Redesigning an antibody Fv against Arabidopsis mitochondrial acyl carrier protein 2

The starting design was an antibody Fv that could not be placed reliably on its target, mitochondrial acyl carrier protein 2 from Arabidopsis thaliana. All structures and effects described here were computed, and none was checked by experiment.

Target sequence: SEEVRGSFLDKSEVTDRVLSVVKNFQKVDPSKVTPKANFQNDLGLDSLDSVEVVMALEEEFGFEIPDNEADKIQSIDLAVDFIASHPQAK

Starting design: VH: QVQLQESGPGLVKPSETLSLTCTVSGFSISGYSIHWVRQAPGKGLEWLGVIYSSGTTVYNTPFTSRLTISVDTSKNQFSLKLSSVTAADTAVYYCARDEFLYLEHWGQGTLVTVSS VL: EIVLTQSPDFQSVTPKEKVTITCRASQSDGYPLHWYQQKPDQSPKLLIKHASELASGIPSRFSGSGSGTDFTLTINSLEAEDAATYYCQQSEFLPRTFGQGTKLEIK

The two are predicted to dock like this:
């Protein structure tokens, strides 16, 4: 596609898609997934699970998340904020 | 200030297409999604659909064959078209801006009556 | 699709009383459930977001609670201006759905 500067997904779309990815993760109880859920504290995911969730988000939104940024994504709302601020997210 | 305002004809004949616009101001439409909700007289709220800033739309199941939601960024306007209307489509139609999964900013609504 | 069932459909209430409205979701899918107030001939007004967080400018007599499938809107000391219809709305999944509404009238 052509270069698009400042073309960000809106937070509602990002939130809908992030919630779907996380609710479909095999270790996750969908009833515990809320827009502010913490991966470890609320969803019971360990460090490996959290990496796998971030990888699933990379696939869903079509871009790579640098490892140092991926380590900071520990909750649904943090994932949404990061993805919505990234112009290459599709 | 964030403002949304619906407009369109107040009367539409059966079998024709209902066409409404939602004119927005006070925010960049490229950053937000807009929902359409209607309310038949004396009845509850019915969610019709959403258009995301990406242009992607999702429609409520009963409306997938008749409803089109679109945006014209050059005019700061969103549009709703509902084809093949009947008396059951008589309602007040609202547009509303999605925040973080809730609708905080609503237009004032516009009544559309479907009558011969 | 998630069906939201409110109770009661209608309630006639006396000022200063505590009023409780419930909303039950057909599935236990988390809880970002929102509450709206609608007065006659007006647009809906957001009261409670995410089950329990008061929206900007809403009086503290309103509160929300609940999780899972059962949610409650409470008005701790009803005022005459609170006569309105109240709707719950889920936003976890598409399509978005609203409860059928609860109409409060003043005795």
């Amino acid at each position: 596609s052509e270069e698009v500067r400042g073309s960000f997904l809106d937070k509602s779309e990002v939130t809908d898609r992030v919630l779907s990815v996380v609710k479909n993760f095999q270790k996750v109880d969908p009833s515990k997934v809320t827009p502010k859920a913490n991966f470890q504290n609320d969803l019971g995911l360990d460090s490996l699970d959290s990496v796998e969730v971030v990888m699933a988000l990379e696939e869903e939104f079509g871009f790579e998340i640098p490892d140092n940024e991926a380590d900071k994504i520990q909750s649904i709302d943090l994932a949404v904020d990061f993805i919505a601020s990234h112009p290459q997210a599709k | 200030q964030v403002q949304l305002q619906e407009s369109g004809p107040g009367l539409v004949k059966p079998s024709e297409t209902l066409s409404l616009t939602c004119t927005v101001s006070g925010f960049s439409i490229s950053g937000y999604s807009i929902h359409w909700v209607r309310q038949a007289p004396g009845k509850g709220l019915e969610w019709l659909g959403v258009i995301y800033s990406s242009g992607t739309t999702v429609y409520n199941t009963p409306f997938t064959s008749r409803l089109t939601i679109s945006v014209d960024t050059s005019k700061n306007q969103f549009s709703l078209k509902l084809s093949s209307v009947t008396a059951a489509d008589t309602a007040v139609y609202y547009c509303a801006r999605d925040e973080f999964l809730y609708l905080e900013h609503w237009g004032q609504g516009t009544l559309v009556t479907v009558s011969s | 699709e998630i069906v939201l069932t409110q109770s009661p459909d209608f309630q006639s209430v006396t000022p200063k009383e505590k009023v409780t409205i419930t909303c039950r979701a057909s599935q236990s899918d988390g809880y970002p459930l929102h509450w709206y107030q609608q007065k006659p001939d007006q647009s809906p007004k957001l009261l409670i977001k995410h089950a329990s967080e008061l929206a900007s400018g809403i009086p503290s007599r309103f509160s929300g609670s609940g999780s899972g499938t059962d949610f409650t809107l409470t008005i701790n000391s009803l005022e005459a201006e609170d006569a309105a219809t109240y709707y719950c709305q889920q936003s976890e999944f598409l399509p978005r759905t609203f409860g059928q509404g609860t109409k409060l009238e003043i005795k």

Binder residues carry H: (heavy chain) or L: (light chain), and unprefixed residues belong to the target. Numbering runs sequentially along each chain, without an antibody scheme. Each round was built on and compared with the reference, the best design up to then.

1. The substitution was F to E at position H:100 in CDR-H3, whose contacts were unknown. It was predicted to be neutral and was not kept. The binder still had no dependable pose to interpret.

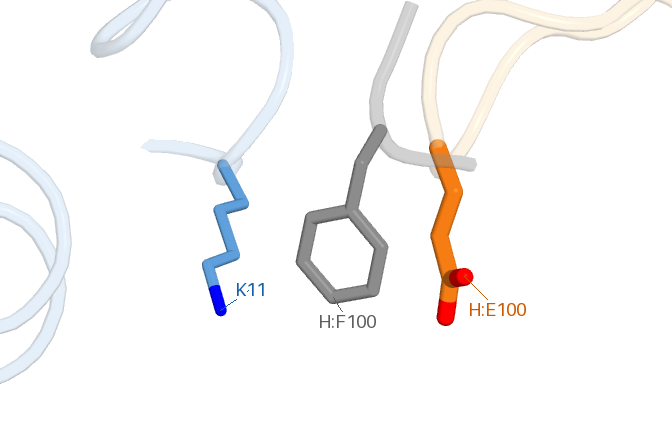
F to E at H:100 with target K11, showing the old side chain in gray, the new one in orange and target residues in blue. Only one of the repeated predictions is pictured each time, with dashes for its possible hydrogen bonds; the text follows the consensus of the predictions, so the two can differ.

2. F to E at position H:100 was paired with G to D at H:31 in CDR-H1, again without known contacts. The modelled interface was no better or worse, so the start remained the reference. The added acids left the placement uncertain.

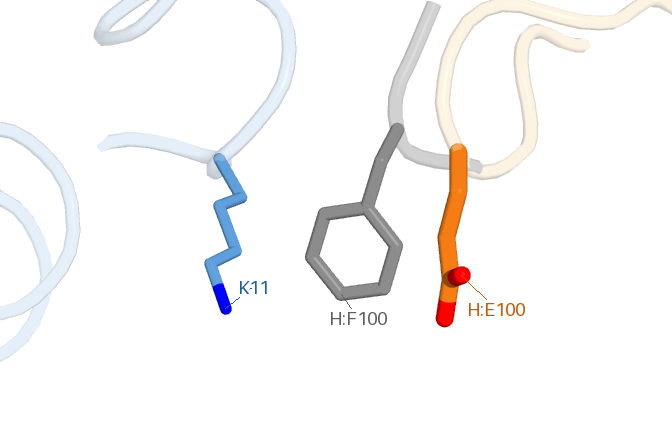
F to E at H:100, shown with target K11.

3. This round combined S to G at position H:33 in CDR-H1 with E to Y at L:92 in CDR-L3, neither having assignable contacts. The variant was predicted to bind worse and was dropped. With the pose unresolved, no contact could explain why.

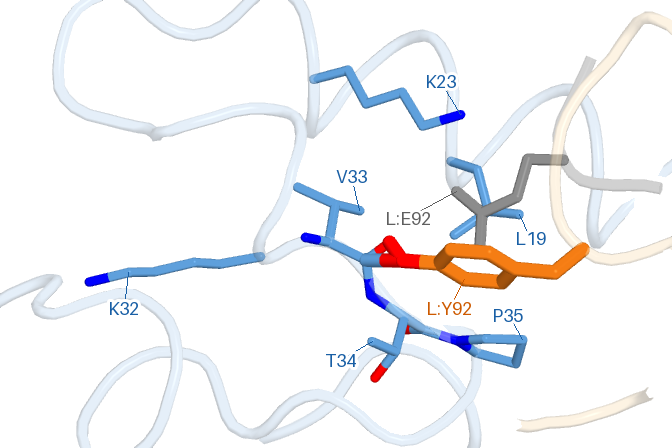
E to Y at L:92, with target L19, K23 and K32 through P35.

4. Next came F to D at position L:93 in CDR-L3, where the phenylalanine had no known partner. The modelled interface improved, and this became the reference. A defined pose emerged, with L:D93 forming a salt bridge to K23 on a target helix. Charge pairing plausibly helped, though removing the bulky ring may also have mattered.

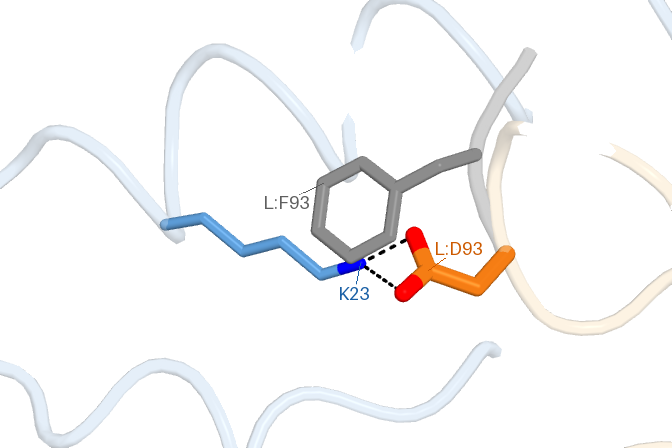
F to D at L:93, with target K23.

5. L to N at position H:101 in CDR-H3 replaced a leucine that lay against S12 and hydrogen-bonded to it through the binder backbone. The predicted effect was neutral, and leucine stayed. In a shifted pose, asparagine contacted S12 and T15 and hydrogen-bonded to D16. Losses elsewhere, including the H:D98 bond to S12, may have offset these gains.

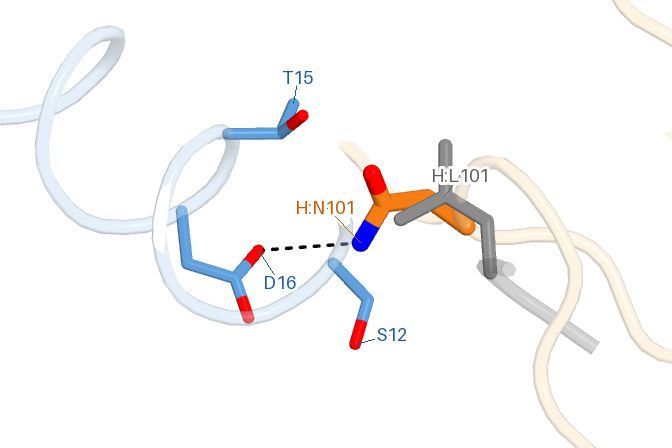
L to N at H:101, with target S12, T15 and D16.

6. S to M at position H:53 and S to E at H:54, both in CDR-H2, accompanied E to Q at H:99 in CDR-H3. Both serines had hydrogen-bonded to E13, and the H:E99 backbone to S12. The modelled interface deteriorated sharply, and the set was discarded. No reliable pose survived. Glutamate facing E13 could have caused repulsion, but its effect was not isolated.

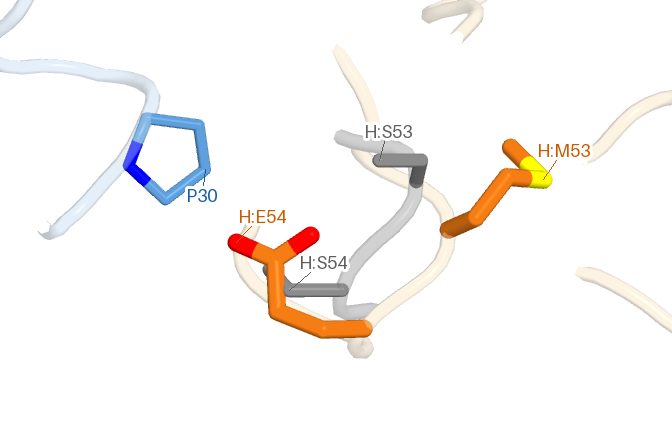
S to E at H:54 and S to M at H:53, with target P30 and the old binder overlaid on the new pose.

7. The substitutions were G to N at position H:31, L to Q at H:101 and D to Q at L:93. The old residues had, respectively, grazed D10, contacted S12 and paired with K23. Predicted binding was about the same, so the reference stood. The pose moved: H:N31 brushed E2 and D10, H:Q101 met T15 and hydrogen-bonded to D16, and L:Q93 had no lasting partner. The K23 salt bridge thus seemed dispensable here, perhaps because new hydrogen bonds compensated.

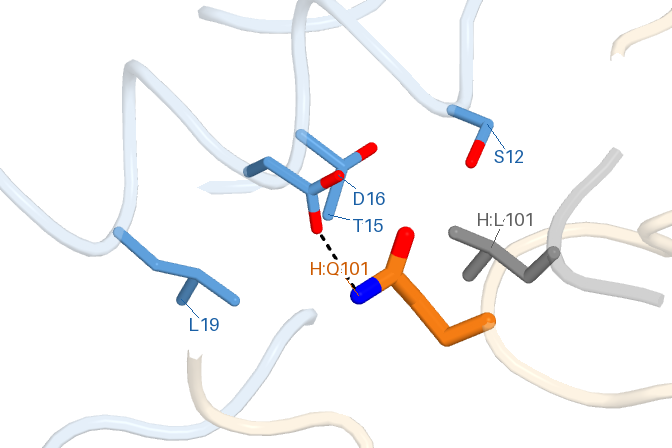
L to Q at H:101, with target S12, T15, D16 and L19.

8. G to N at position H:31 was combined with F to D at H:100 and E to M at L:92. The glycine had grazed D10, the phenylalanine had rested on K11, and the glutamate on T34 and P35. The combination was predicted to be beneficial and was carried forward whole. Its new contacts were faint: H:N31 with R5 and D10, H:D100 with S12, and L:M92 with L19 and K23. They did not explain the gain.

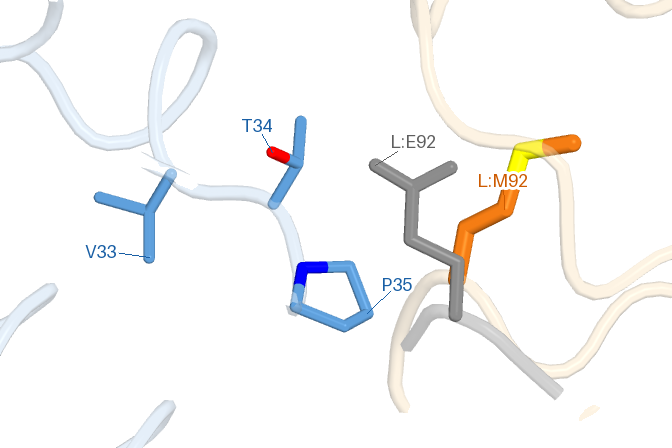
E to M at L:92, with target V33, T34 and P35.

9. N to S at position H:31 replaced a residue that only skimmed R5 and D10. The modelled interface held level, and asparagine was retained. Serine just reached D10, while H:S53 gained contacts there and some packing on S12 and D16 disappeared. This peripheral position appeared to tolerate either small polar residue.

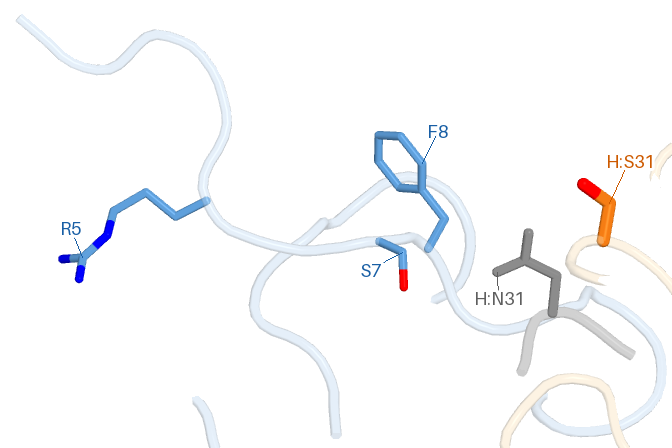
N to S at H:31, with target R5, S7 and F8.

10. Y to T at position L:31 and P to L at L:32, both in CDR-L1, came with M to D at L:92. The tyrosine had lacked a steady partner, the proline had rested on P35, and the methionine had brushed L19 and K23. The set was predicted to be neutral and was not adopted. In an altered pose, L:T31 met T34, L:L32 met P35, and L:D92 formed a salt bridge with K23. L:D93 lost its own, suggesting that one ion pair merely replaced another.

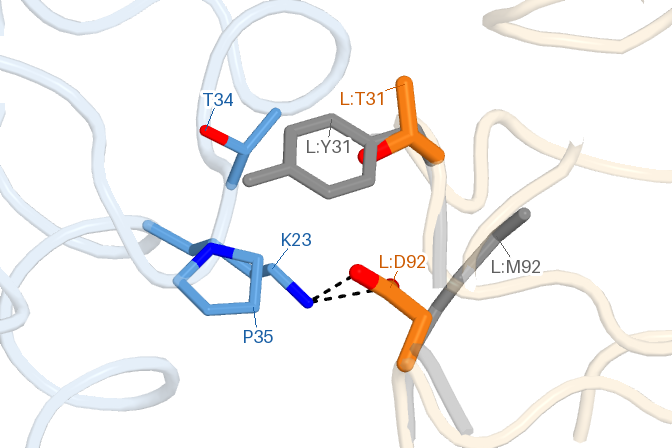
M to D at L:92 and Y to T at L:31, with target K23, T34 and P35 and the old binder overlaid on the new pose.

11. This round made N to G at position H:31, S to G at H:33 and D to F at H:100. The serine had hydrogen-bonded to D10, while H:N31 had skimmed R5 and D10, and H:D100 had skimmed S12. The result was predicted to be deleterious and was set aside. H:F100 lay against K11, T15 and P35, but the glycines made only glancing contacts. Losing the serine hydroxyl was a plausible cause, consistent with round 3, although that substitution was never tried alone.

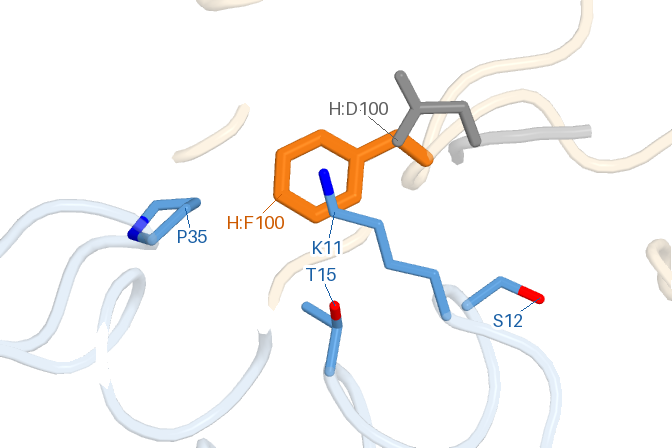
D to F at H:100, with target K11, S12, T15 and P35.

12. Y to R at position H:52 in CDR-H2 was paired with D to V at L:29 in CDR-L1. The tyrosine had lain against E13 and D16, hydrogen-bonding to the latter, and the aspartate had grazed T34. Predicted binding hardly changed, and neither was kept. Arginine preserved the E13 contact and formed a salt bridge with D16, but repulsion from nearby R17 may have cancelled any benefit. Valine found no consistent partner.

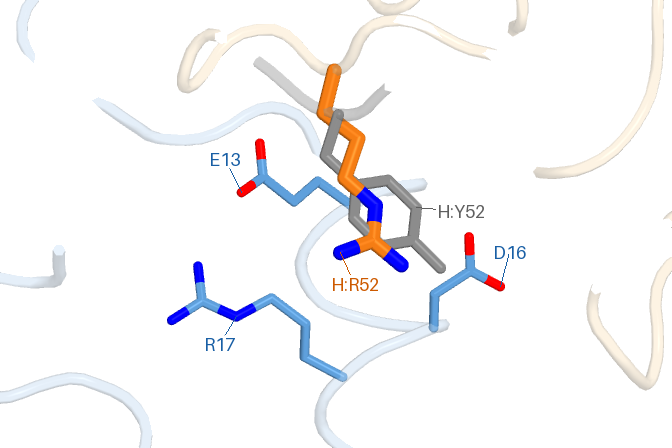
Y to R at H:52, with target E13, D16 and R17.

13. The substitutions were Y to N at position H:52, S to H at H:54 and E to Q at H:99. The tyrosine had engaged E13 and D16, the serine had hydrogen-bonded to E13, and the glutamate had brushed S12. The variant was predicted to bind far worse and was rejected. It could no longer be placed with confidence. Disrupting the E13 contacts was a possible cause, but round 6 had also changed both H:54 and H:99, leaving their roles unseparated.

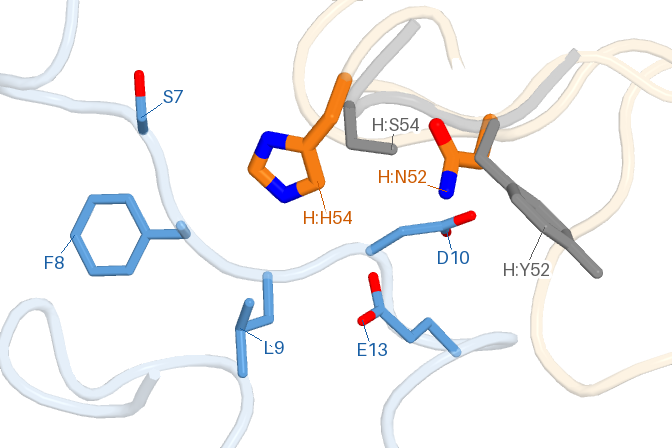
Y to N at H:52 and S to H at H:54, with target S7 through D10 and E13 and the old binder overlaid on the new pose.

14. S to K at position H:53 came with D to H at L:29. The serine had hydrogen-bonded to D10, and the aspartate had grazed T34. The modelled interface improved, and both substitutions were kept. Lysine hydrogen-bonded to the F8 backbone and lay along L9 and D10, while histidine still only grazed T34. The pose shifted, bringing L:M92 against V33 and T34 but H:D98 near the like-charged D10. Lysine's longer reach may have helped, though neither substitution was tested separately.

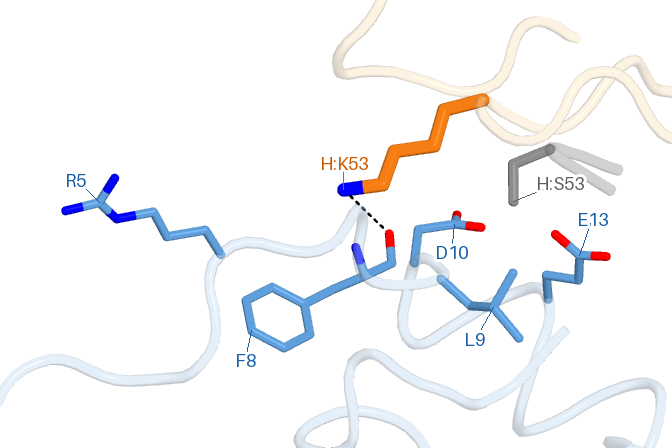
S to K at H:53, with target R5, F8, L9, D10 and E13.

The round 14 design was the best overall and was predicted to bind far better than the start, with moderate confidence in its interface. It had acquired H:N31, H:K53, H:D100, L:H29, L:M92 and L:D93.

Final design: VH: QVQLQESGPGLVKPSETLSLTCTVSGFSISNYSIHWVRQAPGKGLEWLGVIYKSGTTVYNTPFTSRLTISVDTSKNQFSLKLSSVTAADTAVYYCARDEDLYLEHWGQGTLVTVSS VL: EIVLTQSPDFQSVTPKEKVTITCRASQSHGYPLHWYQQKPDQSPKLLIKHASELASGIPSRFSGSGSGTDFTLTINSLEAEDAATYYCQQSMDLPRTFGQGTKLEIK

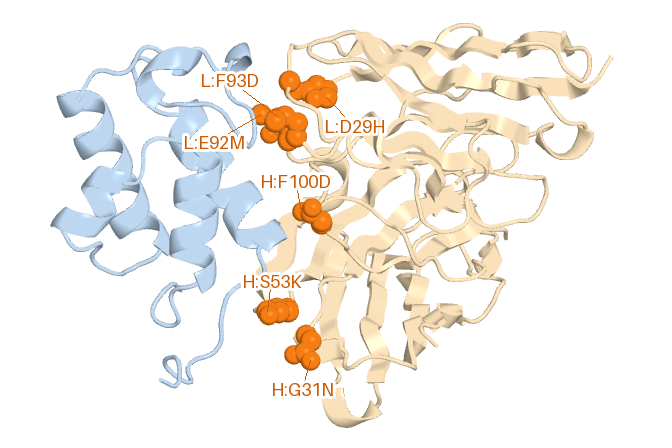
The final complex, with the target pale blue, the binder pale orange and side chains differing from the start as orange spheres.

The predictions favored polar partners along the target's helical face: H:D98 and the H:L101 backbone for S12, a small hydroxyl at H:54 for E13, and an acid at L:93 for K23, though that salt bridge appeared replaceable. D16 took a long hydrogen-bond donor at H:52, a positive charge at L:96 and packing from L:L94. On the flanking loops, the best design placed serine at H:33 by D10, lysine at H:53 along F8 to D10, methionine at L:92 against V33 to P35, and proline at L:32 on P35.

The predictions disfavored combinations that put glycine at H:33 or altered H:S54 and a CDR-H2 neighbor together with H:E99. Adding a second acid for K23, or arginine near R17, brought no predicted gain in the combinations tried.